A phenylalanine on a strand of bacterial fructose-bisphosphatase, among other aromatic and aliphatic side chains, marks the site this nanobody is modelled against. All structures here are computed, and each change in binding is a prediction about the modelled interface, not a measurement.

Target: MDGSSNIDANVSIGTLFGIYRRKTISTGECTPSDVLQPAKSLVAAGYIVYGSSTMLVYTTGQGVHGFTLDPSVGEFLLSHEEIEIPKRGSIYSCNEANFPLWSEGVRRYVADFKAKPERQAKSRYIGSLVADFHRTLLYGGIFLYPRDKRYPTGKLRLLYEAGPLSFLAQQAGGRGSDGVKPIVDIVPDKVHQRTSLFIGSEEDILEAEDYIKRFGDSL

Starting nanobody: QVQLVESGGGLVQAGGSLRLSCAASGYTSSIFFNGWYRQAPGKERELVAGIILPSSDTYYADSVKGRFTISRDNAKNTVYLQMNSLKPEDTAVYYCAALVISWGVNLYWGQGTQVTVSS

The predicted pose of the binder on its target:
């Protein structure tokens, strides 16, 4: 069991996957052996999140649905039909310790999110990609993992992390972005290509993109 | 762990039909997706047809839509590909795939079965 730095944390860890027209991709613990494709070409994407209950959440391009494991039967049963991300939310989610490492656009966006009383801002950060996404999917707001001075091209993997999540978000009425453009439209150049990720409620993501455009993304 | 064994390939004249079978064994209760991929010489492997087990949603490549049908017999843990109106360009090695979701996500492949369509 090797392939992810997150394994060492011994916290609730989800497993994220994507199925492409030419190849099937699995993620979390595995490297895909596929032809490089943009996430808009996915046949299906989903994840398993482990917590007080275990959920399987996926899309086939026909909305996003959640299934909860019933331990008495040992089967996943439909529990959430046609999940939709709220258009705007009050939650921002990021590792704020990295604030000094961010670009001016990103720093200003987060600072203003917190400072505007009408946002009623709430900070939530679990530090598990799937768990933070799962909360964002259900309650809205923004999860962000920007590129920064330590990771100038970003930390998250485009092909098997940001891509499948962005496809899920889009199918739920949200948006996944690299800060400039939709993640789902980006054709990867290589299997392990990194990217920034801004994902969640469509209006919140569009606002983050606007801040980056106006105040810059230079590190 | 899951093992996949394909059968039903062979030589067939254009316009003919074949039915491919893929029998799964092992810990099959966690299969989320079954797919049929094909790879012709010098070409990339491509998804021909797929089925999502929880929803029974199916997918077909444009090149086979209306001619091929994927189906599954849950009691036998077997997925089928009915291939009708076969064309020489359908000639390829056909691979069965299973995406298994349990403690993690794992992808399994069969060894492949050759389909040759003569004109």
């Amino acid at each position: 069991m090797d392939g992810s730095s997150n394994i060492d944390a011994n916290v609730s860890i989800g497993t994220l996957f994507g199925i492409y027209r030419r190849k099937t991709i699995s993620t979390g613990e595995c490297t895909p052996s596929d032809v490089l494709q943009p996430a808009k070409s996915l046949v299906a994407a989903g994840y398993i999140v482990y917590g007080s209950s275990t959920m399987l959440v996926y899309t086939t391009g026909q909305g996003v649905h959640g299934f909860t494991l019933d331990p008495s039967v040992g089967e996943f049963l439909l529990s959430h039909e046609e999940i939709e991300i709220p258009k705007r939310g009050s939650i921002y989610s990021c590792n704020e310790a990295n604030f000094p490492l961010w670009s001016e656009g990103v720093r200003r966006y987060v600072a203003d999110f917190k400072a505007k009383p009408e946002r009623q801002a709430k900070s939530r950060y679990i530090g598990s990609l799937v768990a933070d996404f799962h909360r964002t999917l259900l309650y809205g707001g923004i999860f962000l993992y920007p590129r920064d001075k330590r990771y100038p091209t970003g930390k998250l993997r485009l092909l098997y992390e940001a891509g499948p999540l962005s496809f899920l978000a889009q199918q739920a009425g949200g948006r996944g972005s690299d800060g400039v453009k939709p993640i789902v439209d980006i054709v990867p150049d290589k299997v392990h290509q990194r990217t920034s990720l801004f994902i969640g409620s469509e209006e919140d993501i569009l606002e983050a993109e606007d801040y980056i455009k106006r105040f810059g993304d230079s590190l | 762990q899951v093992q996949l064994v394909e059968s039903g390939g062979g030589l067939v004249q254009a316009g003919g039909s074949l039915r491919l079978s893929c029998a799964a064994s092992g810990y099959t209760s966690s299969i989320f997706f079954n797919g049929w991929y094909r790879q012709a010489p010098g070409k990339e492997r491509e998804l021909v047809a797929g089925i999502i087990l929880p929803s029974s949603d199916t997918y077909y490549a444009d090149s086979v839509k209306g001619r091929f049908t994927i189906s599954r017999d849950n009691a036998k843990n077997t997925v089928y590909l009915q291939m009708n109106s076969l064309k020489p360009e359908d000639t390829a090695v056909y691979y069965c795939a299973a995406l298994v979701i349990s403690w993690g996500v794992n992808l399994y492949w069969g060894q492949g079965t050759q389909v040759t369509v003569s004109s």

That phenylalanine is target F17. Numbering runs sequentially along each chain, not by an antibody scheme. All mutations are in the binder, whose binding loops are CDR1, CDR2 and CDR3.

Q: In CDR1, F33 rests against target I19, while L107 in CDR3 has no steady partner. Is the F33M/L107Q mutant predicted to strengthen or weaken binding?

A: It is predicted to weaken it greatly, and the starting design remains the current lead. No reliable pose emerges. Flexible methionine may be a poor substitute for the ring, but the two mutations cannot be separated.

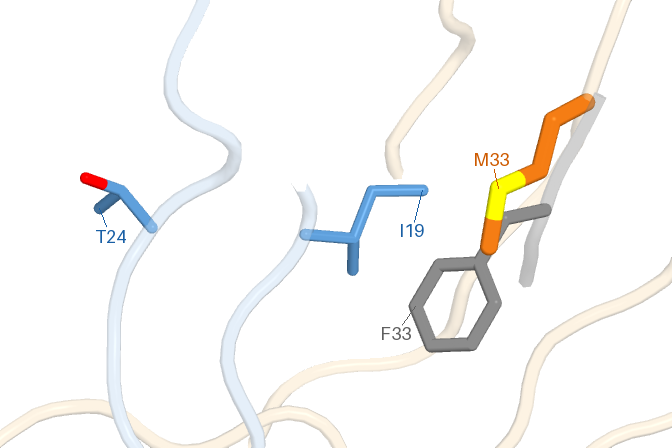
F33M beside target I19 and T24, with the old side chain gray, the new one orange and target residues blue. Only one of the repeated predictions is pictured each time, with dashes for its possible hydrogen bonds; the discussion ignores those that don't recur across predictions.

Q: In CDR2, P54 lies against target F67 and S55 grazes target Y58. Does P54I/S55G strengthen the binder's hold?

A: Yes, predicted binding is stronger, and this becomes the current lead. I54 meets target L56, Y58 and F76 as well as F67, while G55 still grazes Y58. Isoleucine plausibly covers this hydrophobic patch more fully, though glycine may also help the loop adjust.

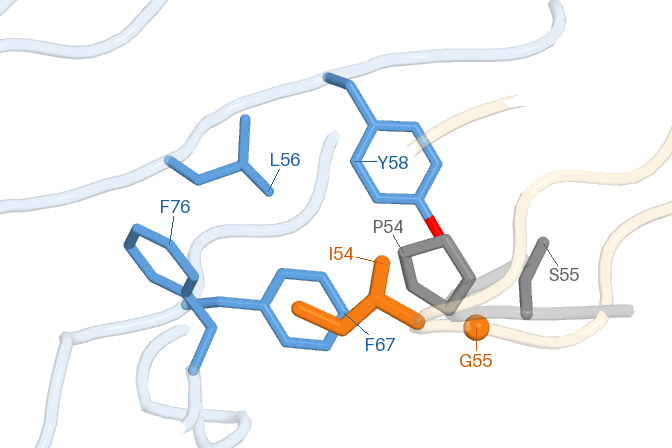
P54I/S55G with target L56, Y58, F67 and F76.

Q: S30 in CDR1 makes no lasting contact. After S30I, how well does the nanobody bind?

A: Probably better than before, by the prediction, so the mutation is kept. I30 reaches target F76, and this nonpolar contact seems to outweigh the loss of those between binder I101 and target F17 and between binder V105 and target T27.

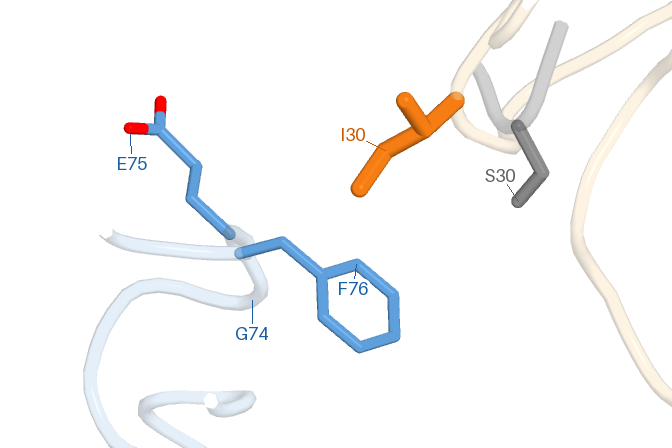
S30I with target G74, E75 and F76.

Q: W103 in CDR3 only brushes target I13 and Y50. What is the expected effect of W103R?

A: Essentially none is expected, and the current lead stays. R103 makes a backbone hydrogen bond to target Y50. Such a bond needs no particular side chain, and the indole apparently contributes little.

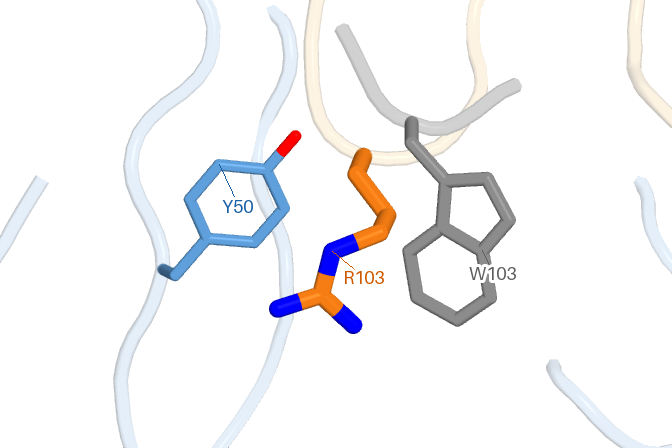
W103R with target Y50.

Q: F32 in CDR1 nestles among target F17, L56 and Y58. Compared with the current lead, does F32Y improve binding?

A: No, predicted binding declines sharply, and the binder cannot be placed with confidence. Tyrosine adds only a hydroxyl, which suggests that this hydrophobic spot lacks either room or a hydrogen-bond partner for it.

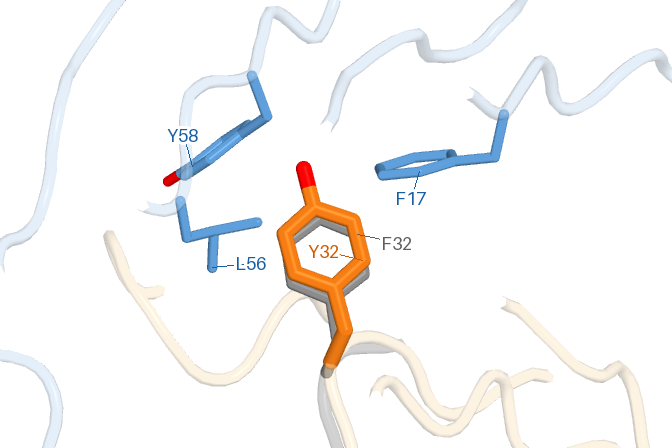
F32Y with target F17, L56 and Y58.

Q: F32K/W103E replaces that same ring, along with the tryptophan that skims target I13 and Y50. Is it predicted to strengthen or weaken binding?

A: It is predicted to weaken it severely, again without a dependable pose. Burying a charged lysine among nonpolar groups is a likely cost, consistent with the sensitivity of position 32, although the glutamate may contribute.

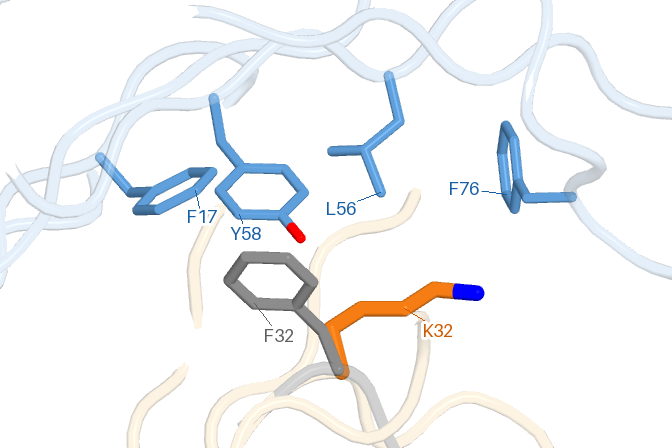
F32K laid onto the earlier design's pose, with target F17, L56, Y58 and F76.

Q: I101 in CDR3 sits against target I48, L56 and F76. Does I101L strengthen the hold on the target?

A: No, modelled binding gets weaker. L101 keeps target I48 and L56 but loses F76, and binder W109 parts from target I25. The two side chains are isomers, so the position of the branch probably matters to the fit.

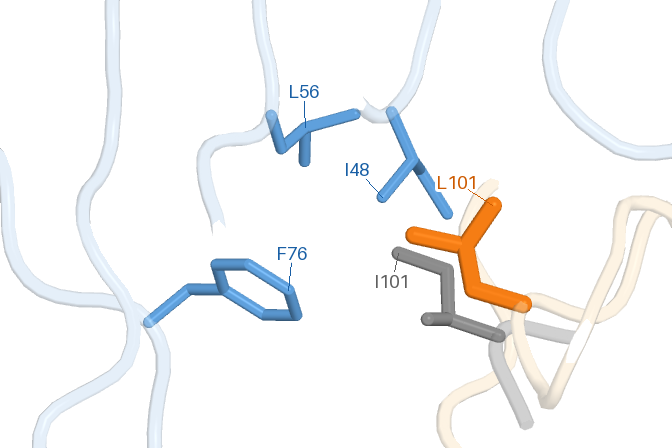
I101L with target I48, L56 and F76.

Q: In CDR2, S56 has no stable contact and D57 leans on target T60. After S56G/D57T, how well does the nanobody bind?

A: It is predicted to bind far less well. Neither new residue holds the target steadily. Binder I54 gains a backbone hydrogen bond to target Y58, but framework residues Y37, E44 and R45 lose contacts with target I25, V35 and K23, respectively. A change in CDR2 may thus unsettle the framework, though neither mutation can be singled out.

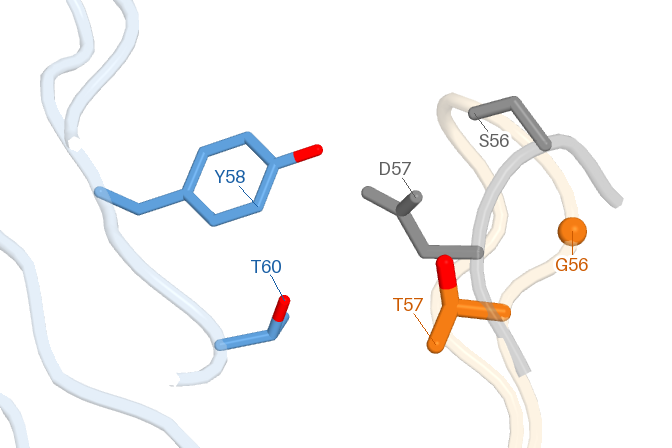
S56G/D57T with target Y58 and T60.

Q: Binder F33 contacts target I19, and N106 in CDR3 has no consistent partner. What is the expected effect of F33I/N106F?

A: It is expected to diminish binding greatly, leaving no trustworthy pose to inspect. As with methionine, isoleucine may fail to replace the flat ring at 33, but the added bulk at 106 could also be responsible.

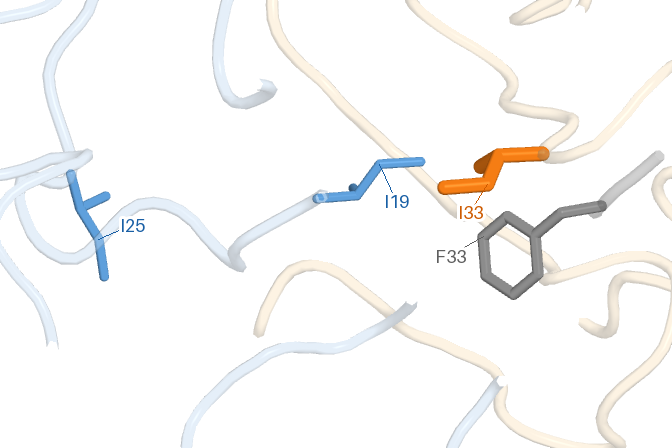
F33I with target I19 and I25.

Q: L53 in CDR2 does not steadily touch the target. Does L53V improve on the current lead?

A: No, predicted binding is on a par, and the mutation is not kept. V53 is likewise unengaged, which probably explains why a shorter side chain is tolerated. Binder E44 loses target V35 at no evident cost.

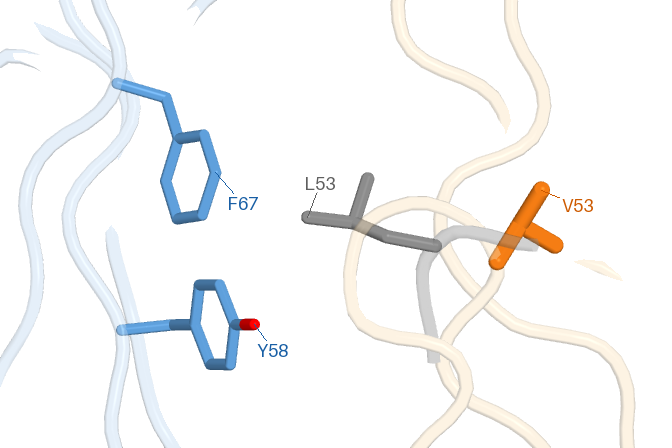
L53V with target Y58 and F67.

Q: V105 in CDR3 touches target F17 and I48 and shares a backbone hydrogen bond with target G14, while binder F33 covers target I19. Is F33M/V105Y predicted to strengthen or weaken binding?

A: It is predicted to weaken it drastically, and the pose is uncertain. Tyrosine may be too large for the valine's place, but F33M also appears in an earlier poor mutant and could account for the loss.

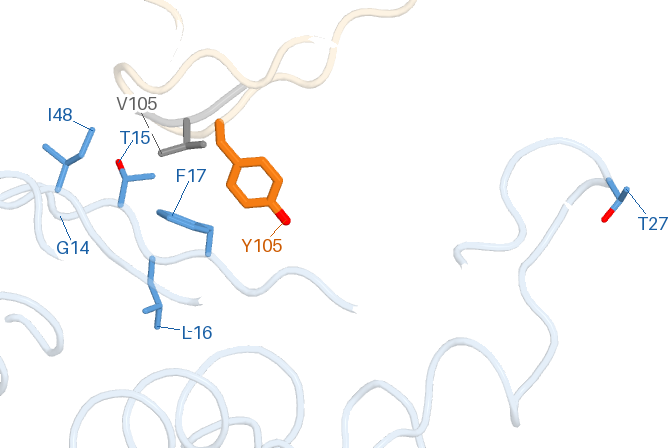
V105Y with target G14, T15, L16, F17, T27 and I48.

Q: Binder N106 lacks a steady contact of its own but directly follows V105. Does N106P strengthen the binder's grip?

A: No, computed binding gets much weaker. P106 finds no partner either, and the binder shifts, separating its Y37 from target I25 and its R45 from target K23. Proline restricts the backbone and removes an amide hydrogen, so it probably distorts CDR3.

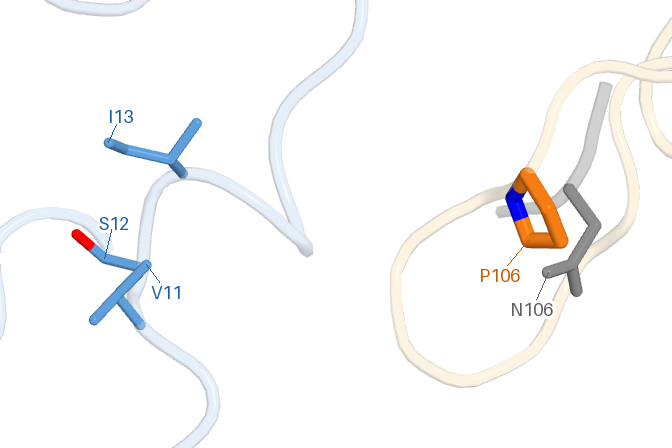
N106P with target V11, S12 and I13.

Q: Binder W103 lightly touches target I13 and Y50, and binder V105 engages target G14, F17 and I48. After W103R/V105A, how well does the nanobody bind?

A: Much less well, the prediction says. R103 only grazes target T15, and A105 keeps target F17 but loses I48 and the G14 hydrogen bond. The pose moves: binder I54 and I101 pick up target L56 and F17, while framework contacts break, including the salt bridge from E44 to target R22. Since W103R alone is neutral, trimming the valine is the likelier cause.

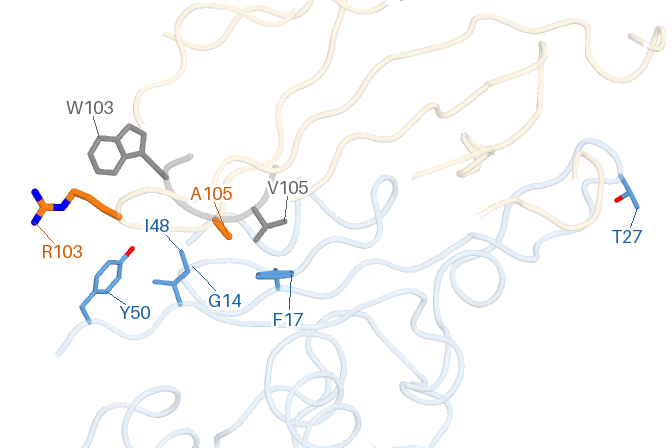
W103R/V105A with target G14, F17, T27, I48 and Y50.

Q: Binder D57 rests on target T60, and binder W103 skims target I13 and Y50. What is the expected effect of D57S/W103R?

A: It is expected to enhance binding, and both mutations join the current lead. S57 and R103 make only glancing contact with those same partners, while binder I54 gains packing against target L56 and a backbone hydrogen bond to target Y58. The neutral result for W103R points to serine or the combination, perhaps because a small uncharged residue lets CDR2 settle. The hydrogen bond is not a full explanation, since S56G/D57T gains it too.

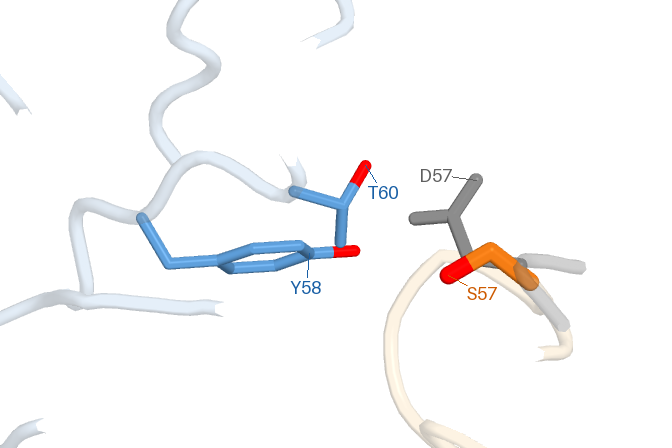
D57S with target Y58 and T60.

Q: Binder I54 now contacts target L56, F67 and F76, with its backbone bonded to target Y58, and binder I101 meets target I48, L56 and F76. Does I54P/I101L improve on the current lead?

A: No, predicted binding declines. P54 preserves the isoleucine's contacts, but L101 loses target L56. Binder F32 trades target Y58 for I48, and binder G104 loses its backbone hydrogen bond to target Y50. New contacts from binder I30 to target L69 and binder S57 to target Y58 apparently do not compensate. I101L is the likelier cause, being unfavorable alone.

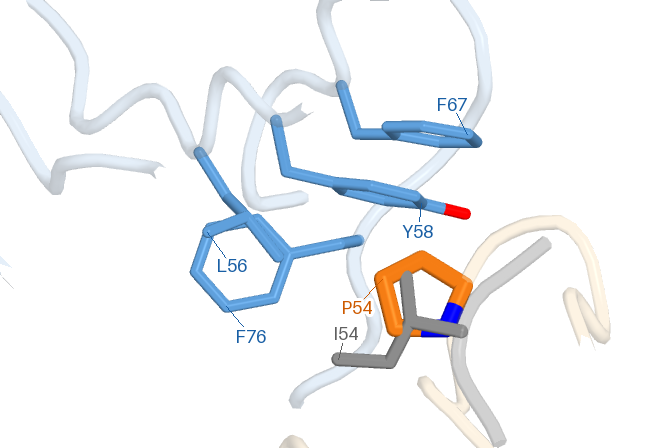
I54P with target L56, Y58, F67 and F76.

The best design overall carries S30I/P54I/S55G/D57S/W103R and is predicted to bind far better than the starting nanobody, with a confidently modelled interface.

Final sequence: QVQLVESGGGLVQAGGSLRLSCAASGYTSIIFFNGWYRQAPGKERELVAGIILIGSSTYYADSVKGRFTISRDNAKNTVYLQMNSLKPEDTAVYYCAALVISRGVNLYWGQGTQVTVSS

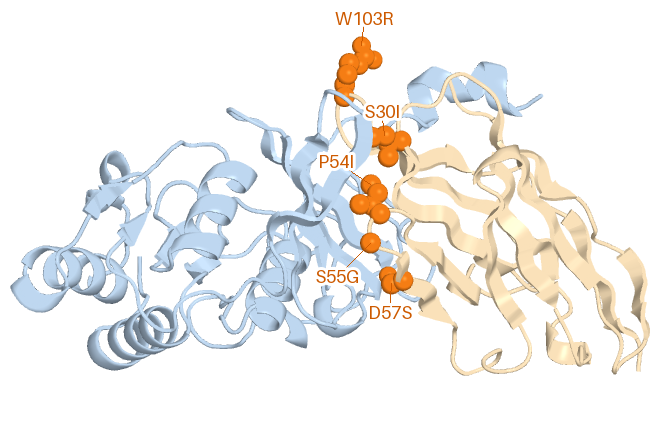
The final complex, with the target pale blue, the binder pale orange and the side chains that differ from the start as orange spheres.

The predictions favor closely fitted nonpolar side chains over target F17, I19, I48, L56, Y58, F67 and F76. On the binder, that means phenylalanine at 32, isoleucine at 30 and 101 and, on the less certain evidence of paired mutations, phenylalanine at 33, isoleucine at 54 beside glycine at 55, and valine at 105. Serine at 57 is favored alongside arginine at 103, while 53 and 103 tolerate the single substitutions tried. Backbone hydrogen bonds and framework contacts with target R21, K23 and I25 complete the interface.

The predictions disfavor polar or charged groups at binder position 32, leucine at 101, proline at 106 and the S56G/D57T pair, and probably a much smaller or larger residue at 105. They also warn against loop changes that pull the framework off the target, even where the mutated residue has no steady contact itself.